The target is a rhodanese-related sulfurtransferase from Sphingomonas, or possibly one domain of it.

Target sequence: MRSRRRSCWGFRWRGALADDPLSWLQDFYATLCDGDWEHSYGCDIGNIDNPGWMLKFDFTDTEYETATFGCVRIERSETDWLDCRKEGAIFASAGGVKNLWEMISMLRQFVEAAPAANGQD

Starting minibinder sequence: RSLAARIEIYLAKQSEAARAVFRAVAASGLSLEEQERILEEDFVGLGTVEGYVIFRTFRSFIRERHAQQ

Here is the predicted structure of the unmutated complex.
């Protein structure tokens, strides 16, 4: 694989696609779709009445099903907060109105830290 | 909507157990600090994201109610 240098094309782009949580989430979800799994499981994103966001990713029947994640709770203010944890097969998270990107970033950290993320099909 | 109406709308979405805890705490006459502690113990103690969200919402309600006194 190419080194961690982000300037390999001569442009100094900050916030390249690797730092874009939404693009990462879409790409990651696509890797799990095999013609079968996506008809029973997947990702749910919605609003909570606090207000804010909830994101759940159901890893049932994937290589991530039994992987663990330590509970992460961040409270910067009444409106800037998130809570994430692995609840069985489900990565569950909630956060404030501007915290969806960060919730997706926590999901990415879970995926990238899991043993299954070592590139096996 | 009034605070009372917002509380009832939210409680209608919750389990009977969650509603009972909130109503007992809200009617308790305990200090705000103690009410928050009980809510935290009961809902954050569940160990789920959903429990934490319920706690934050109930805490917000009792804080707003206290501020209106």
């Amino acid at each position: 694989m190419r080194s961690r240098r982000r300037s390999c094309w001569g442009f100094r782009w900050r916030g390249a696609l690797a730092d874009d949580p939404l693009s990462w989430l879409q790409d990651f979800y696509a890797t799990l779709c095999d013609g079968d799994w996506e008809h029973s499981y997947g990702c749910d994103i919605g609003n909570i009445d606090n207000p804010g966001w909830m994101l759940k990713f159901d890893f049932t029947d994937t290589e991530y099903e039994t992987a663990t994640f330590g509970c992460v709770r961040i409270e910067r203010s009444e409106t800037d907060w998130l809570d994430c944890r692995k609840e069985g097969a489900i990565f569950a998270s909630a956060g404030g109105v501007k915290n969806l990107w960060e919730m997706i970033s926590m999901l990415r950290q879970f995926v990238e830290a899991a043993p299954a993320a070592n590139g096996q099909d | 909507r009034s605070l009372a109406a917002r509380i009832e709308i939210y409680l209608a979405k919750q389990s009977e157990a969650a509603r009972a805890v909130f109503r007992a705490v809200a009617a308790s006459g305990l200090s705000l600090e103690e009410q928050e502690r009980i809510l935290e113990e009961d809902f954050v103690g569940l160990g789920t994201v959903e429990g934490y969200v319920i706690f934050r919402t109930f805490r917000s309600f009792i804080r707003e109610r206290h501020a209106q006194q």

All structures and outcomes here reflect a computational view of the interface, and none is a laboratory measurement.

For this binder, R56G is predicted to hinder binding severely. In the template, the best design so far, R56 on helix 4 forms a salt bridge with target E75, hydrogen-bonds to the E78 backbone and lies against W81. Glycine gives these up and only grazes target N50. It may also weaken the helix. Elsewhere, binder V49 loses target R85, while binder E50 pairs with target K56 but nears the like-charged E87.

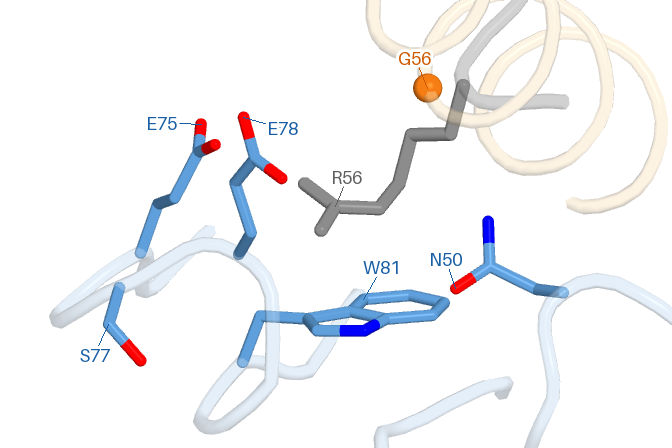
R56G near target N50, E75, E78 and W81, with the old side chain gray, the new one orange and target residues blue. Each close-up shows one of several predicted models, with close polar atoms joined by dashes; only those that persist from model to model count as bonds in the text.

With V49T in place, the target is predicted to be engaged as well as by the template. Binder V49, on helix 4, rests against target D83, R85, A92, S93 and A94, with a backbone hydrogen bond to E87. Threonine keeps that bond and the packing on A92 to A94, and adds hydrogen bonds to D83, R85 and the A92 backbone. These may just offset the cost of desolvating its hydroxyl.

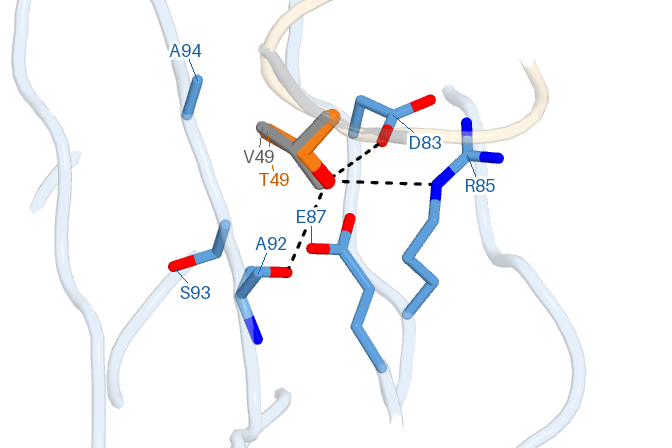
V49T with target D83, R85, E87 and A92 to A94.

For the V44Y variant, predicted affinity falls relative to the template. Valine, on binder helix 3, only brushes target R73, whereas tyrosine packs against it and forms a hydrogen bond. The added contact does not explain the decline, though the bulky ring may be awkward to accommodate.

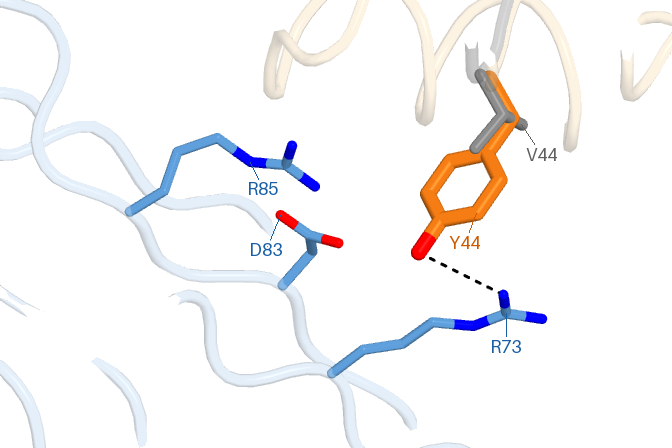
V44Y with target R73, D83 and R85.

Against the target, the R56K variant is predicted to perform on par with the template. Lysine retains the salt bridge to target E75 and the packing on W81. It lacks the hydrogen bond to the E78 backbone, which therefore appears dispensable.

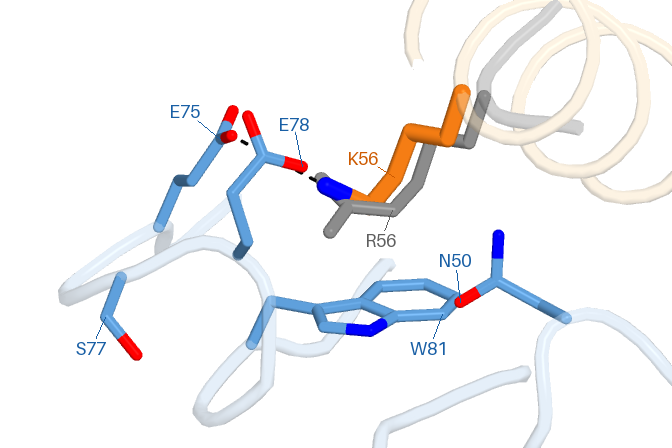
R56K with target E75, E78 and W81.

For this binder, V44D is predicted to help binding. A marginal contact between valine and target R73 becomes a salt bridge. Since tyrosine also reaches R73 yet fares worse, the benefit probably comes from a compact side chain of opposite charge. This variant becomes the template.

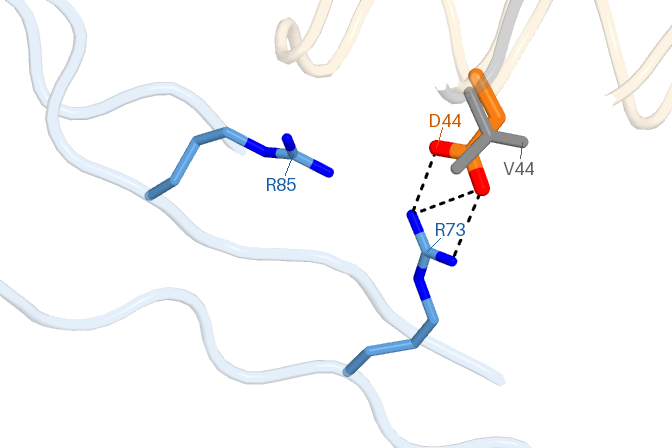
V44D with target R73 and R85.

With V49I in place, the target is predicted to be engaged better than by the template. Isoleucine keeps the backbone hydrogen bond to target E87 and the packing on A92 to A94, and now touches D83 instead of R85. Its extra carbon plausibly fills this patch of strand surface more completely. Nearby, binder T48 loses contact with target E87 and binder E50 approaches that like charge. V49I is carried forward with V44D.

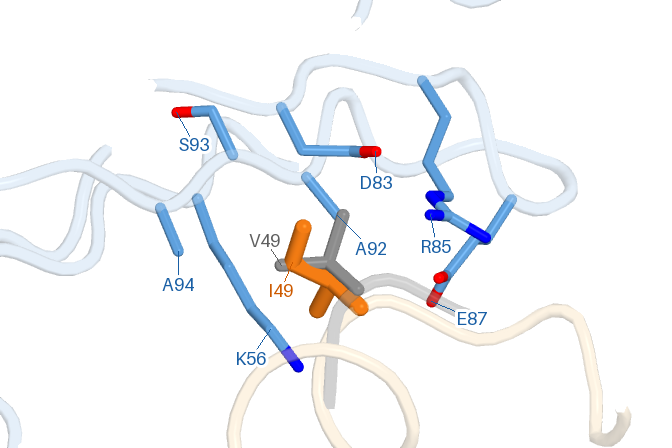
V49I with target D83, R85, E87 and A92 to A94.

For the R56A variant, predicted affinity falls relative to the template. Alanine loses the contacts with target E75, E78 and W81 and scarcely reaches N50. Binder R59 takes up a salt bridge with E75 and binder S60 hydrogen-bonds to E78, without making up the loss. Alanine favors helices, so the missing side-chain contacts are a likelier cause than a weakened helix.

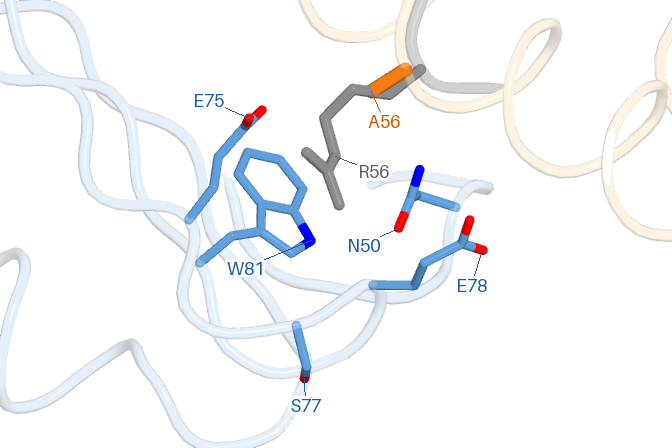
R56A with target N50, E75, E78 and W81.

Against the target, the D44G variant is predicted to perform worse than the template. The salt bridge with target R73 disappears, and glycine makes no lasting contact. At target E75, binder Y52 loses its hydrogen bond while binder R59 gains a salt bridge. The result supports a role for the charge pair at position 44, although glycine may also loosen helix 3.

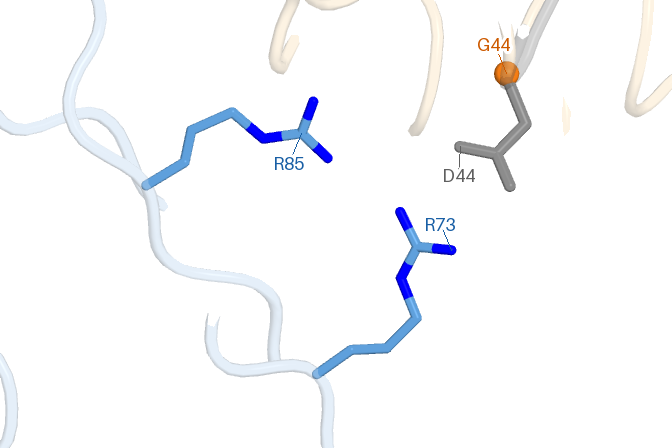
D44G with target R73 and R85.

For this binder, I38R is predicted to leave binding unchanged. Neither isoleucine nor arginine at this helix 3 position makes a persistent contact with the target, so the new charge has no evident partner there.

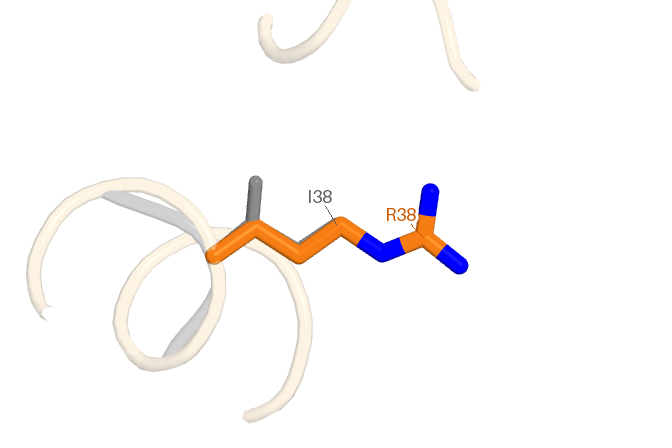
I38R, with no target residue close enough to show.

With F58L in place, the target is predicted to be engaged as well as by the template. Position 58 belongs to helix 4, but neither residue holds a contact with the target. A smaller hydrophobic side chain appears to serve equally well.

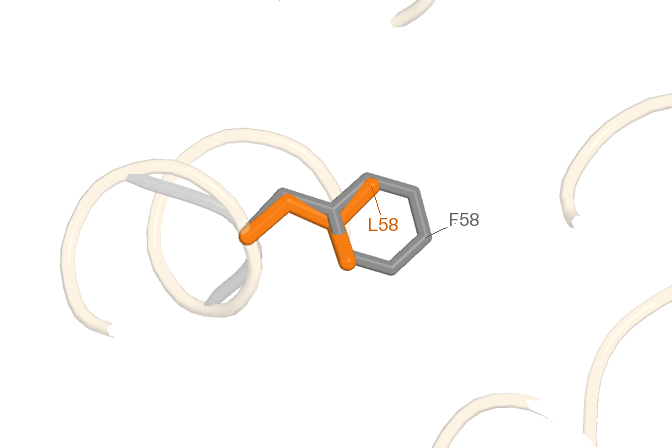
F58L, with no target residue within drawing range.

For the R56N variant, predicted affinity stays level with that of the template. Asparagine gives up arginine's interactions and only skims target N50, E75 and W81, while binder R59 pairs with E75 and binder S60 hydrogen-bonds to E78. A positive charge at position 56 thus seems unnecessary. The same neighboring contacts appear with alanine, however, so they cannot alone explain why asparagine is tolerated.

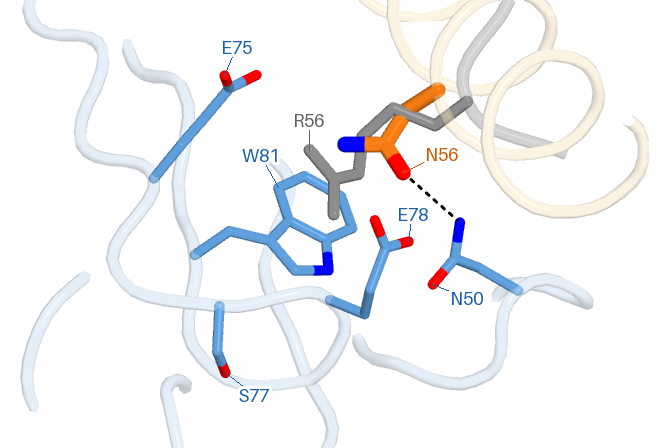
R56N with target N50, E75, E78 and W81.

Against the target, the I49D variant is predicted to perform far worse than the template. Aspartate keeps the backbone hydrogen bond to target E87, touches R85, A92 and S93, and hydrogen-bonds to the A94 backbone. However, it places a negative charge beside target D83, where isoleucine packs. Repulsion and the cost of desolvating a carboxylate probably account for the drop, given that uncharged threonine is tolerated here. Binder E50 also loses its salt bridge to target K56 and moves away from E87.

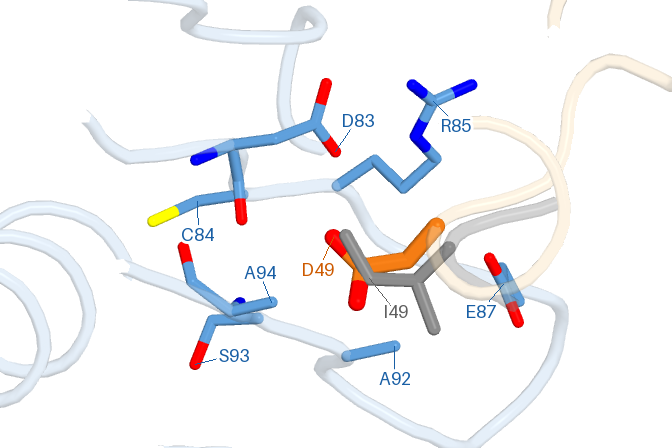
I49D with target D83, R85, E87 and A92 to A94.

For this binder, R56F is predicted to be neutral for binding. The ring lies against target E75, E78 and W81, replacing arginine's polar interactions with packing. Binder R59 again pairs with E75, and binder S60 bonds to E78. Together these contacts may compensate for the lost arginine.

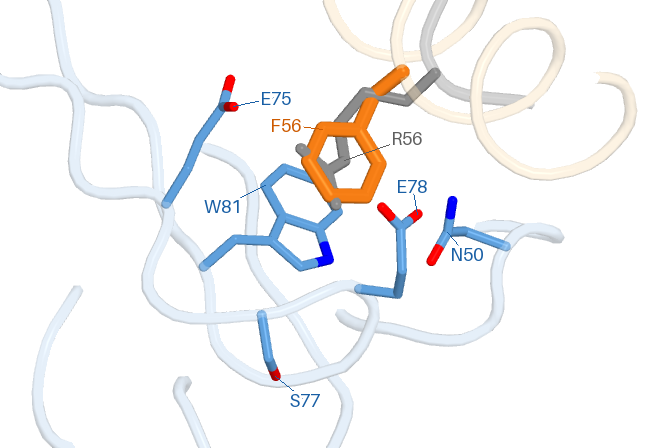
R56F with target E75, E78 and W81.

With R56K in place, now on the V44D/V49I background, the target is predicted to be engaged as well as by the template. As before, lysine preserves the salt bridge to target E75 and the contact with W81, and losing the bond to the E78 backbone has no apparent cost.

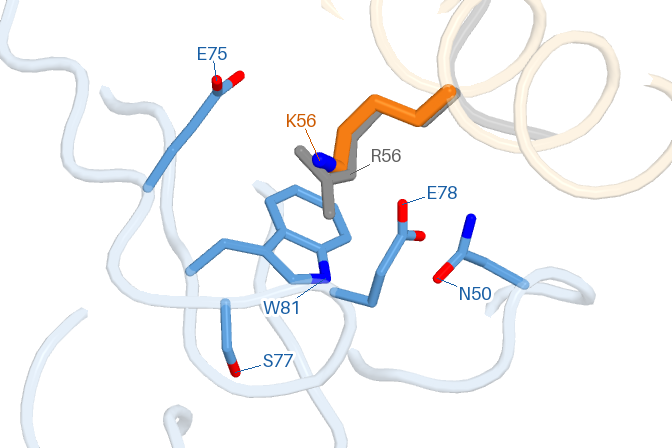
R56K on the V44D/V49I background, with target E75, E78 and W81.

For the R56Y variant, predicted affinity falls relative to the template. Tyrosine forgoes arginine's salt bridge and its bond to target E78, packs against E75 and W81, and hydrogen-bonds to the S77 backbone. Binder R59 and S60 engage E75 and E78, as they do with phenylalanine. The hydroxyl may force a less favorable ring position, but the contacts do not settle why the two aromatics differ.

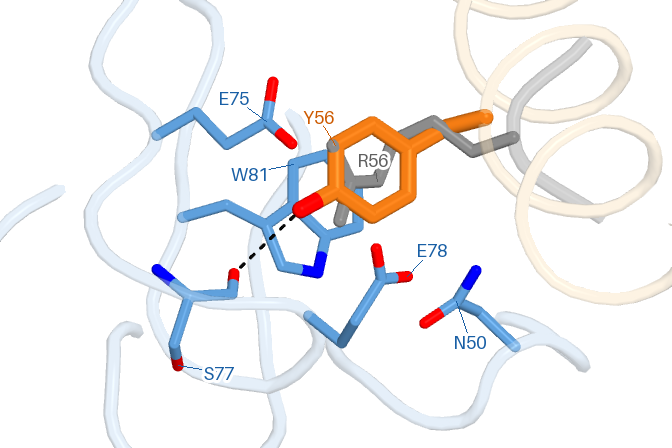
R56Y with target E75, S77, E78 and W81.

Against the target, the T57K variant is predicted to perform better than the template. Threonine, on helix 4, hydrogen-bonds to N50 in a target loop. The longer lysine packs against target D49 and bonds to the backbone of both D49 and N50, while binder V53 gains a backbone hydrogen bond to N50. Lysine forms no salt bridge here, so a closer fit to the loop is the likelier explanation. T57K joins V44D/V49I in the template.

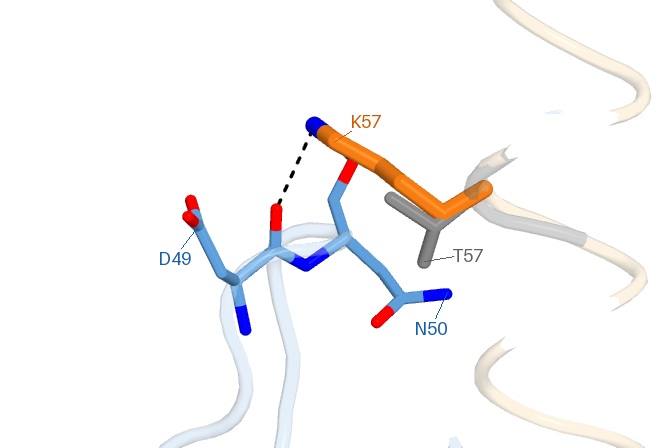
T57K with target D49 and N50.

For this binder, R63G is predicted to have no appreciable effect on binding. Glycine removes a salt bridge to target E78 and makes no steady contact in its place. This pair, far along helix 4, probably contributes little, as is common for salt bridges exposed to water.

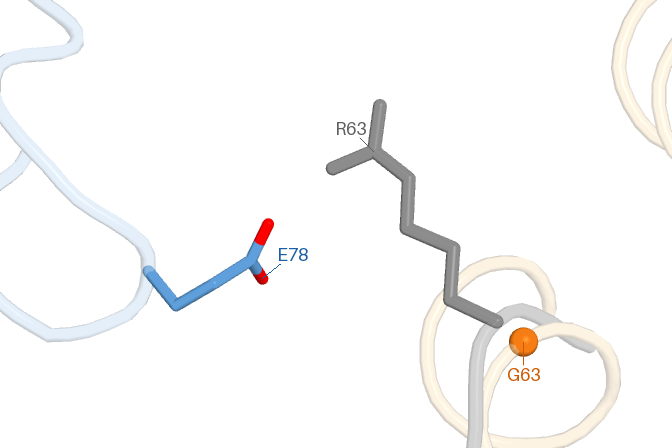
R63G with target E78.

With D42Y in place, the target is predicted to be engaged as well as by the template. Although close to D44 on binder helix 3, position 42 has no stable contact with the target as either aspartate or tyrosine, which probably explains its tolerance.

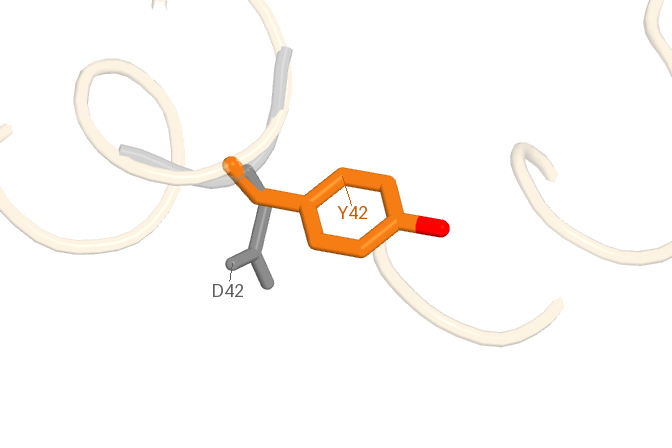
D42Y, with no target residue near enough to draw.

For the K57M variant, predicted affinity stays level with that of the template. Methionine cannot reproduce lysine's hydrogen bonds to the backbone of target D49 and N50, but it packs against both residues. This suggests that the advantage over threonine lies in length and coverage of the loop more than in charge. The template retains lysine.

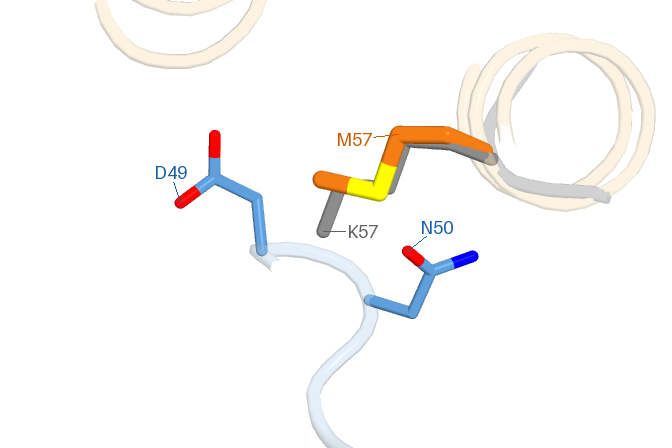
K57M with target D49 and N50.

The best design overall is V44D/V49I/T57K. Its interface is modelled with confidence, and it is predicted to bind far better than the starting design.

Final sequence: RSLAARIEIYLAKQSEAARAVFRAVAASGLSLEEQERILEEDFDGLGTIEGYVIFRKFRSFIRERHAQQ

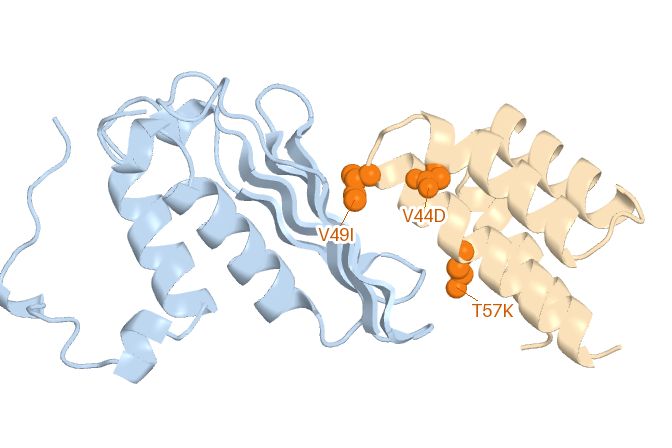
The final complex, with the target pale blue, the binder pale orange and side chains that differ from the start as orange spheres.

The predictions favor a binder that lays helix 4 across the target's strands and adjoining loops. Position 49 is best served by a branched hydrophobic side chain, isoleucine among those tried, which in the final model contacts target M54, D83 and A92 to A94 and keeps a backbone bond to E87. Position 44 favors aspartate opposite target R73. Position 57 favors a long side chain, lysine or methionine, against the target's D49–N50 loop. At position 56, beside target E75 and W81, arginine, lysine, phenylalanine and asparagine fare comparably, so neither charge nor size alone defines what fits.

Other modelled contacts are not tested by mutation. Binder Y52 packs on target R73, W81 and D83 and bonds to E75, and binder V53 rests on target I48. Binder Y10 and K13 engage target D49, binder G47 makes a backbone bond to R85, and binder E50 and R59 pair with target K56 and E75, respectively.

The predictions argue most strongly against aspartate at binder position 49 and glycine at 56. They also disfavor alanine or tyrosine at 56, and glycine or tyrosine at 44. Positions 38, 42, 58 and 63 tolerate the mutations tried but offer no predicted gain.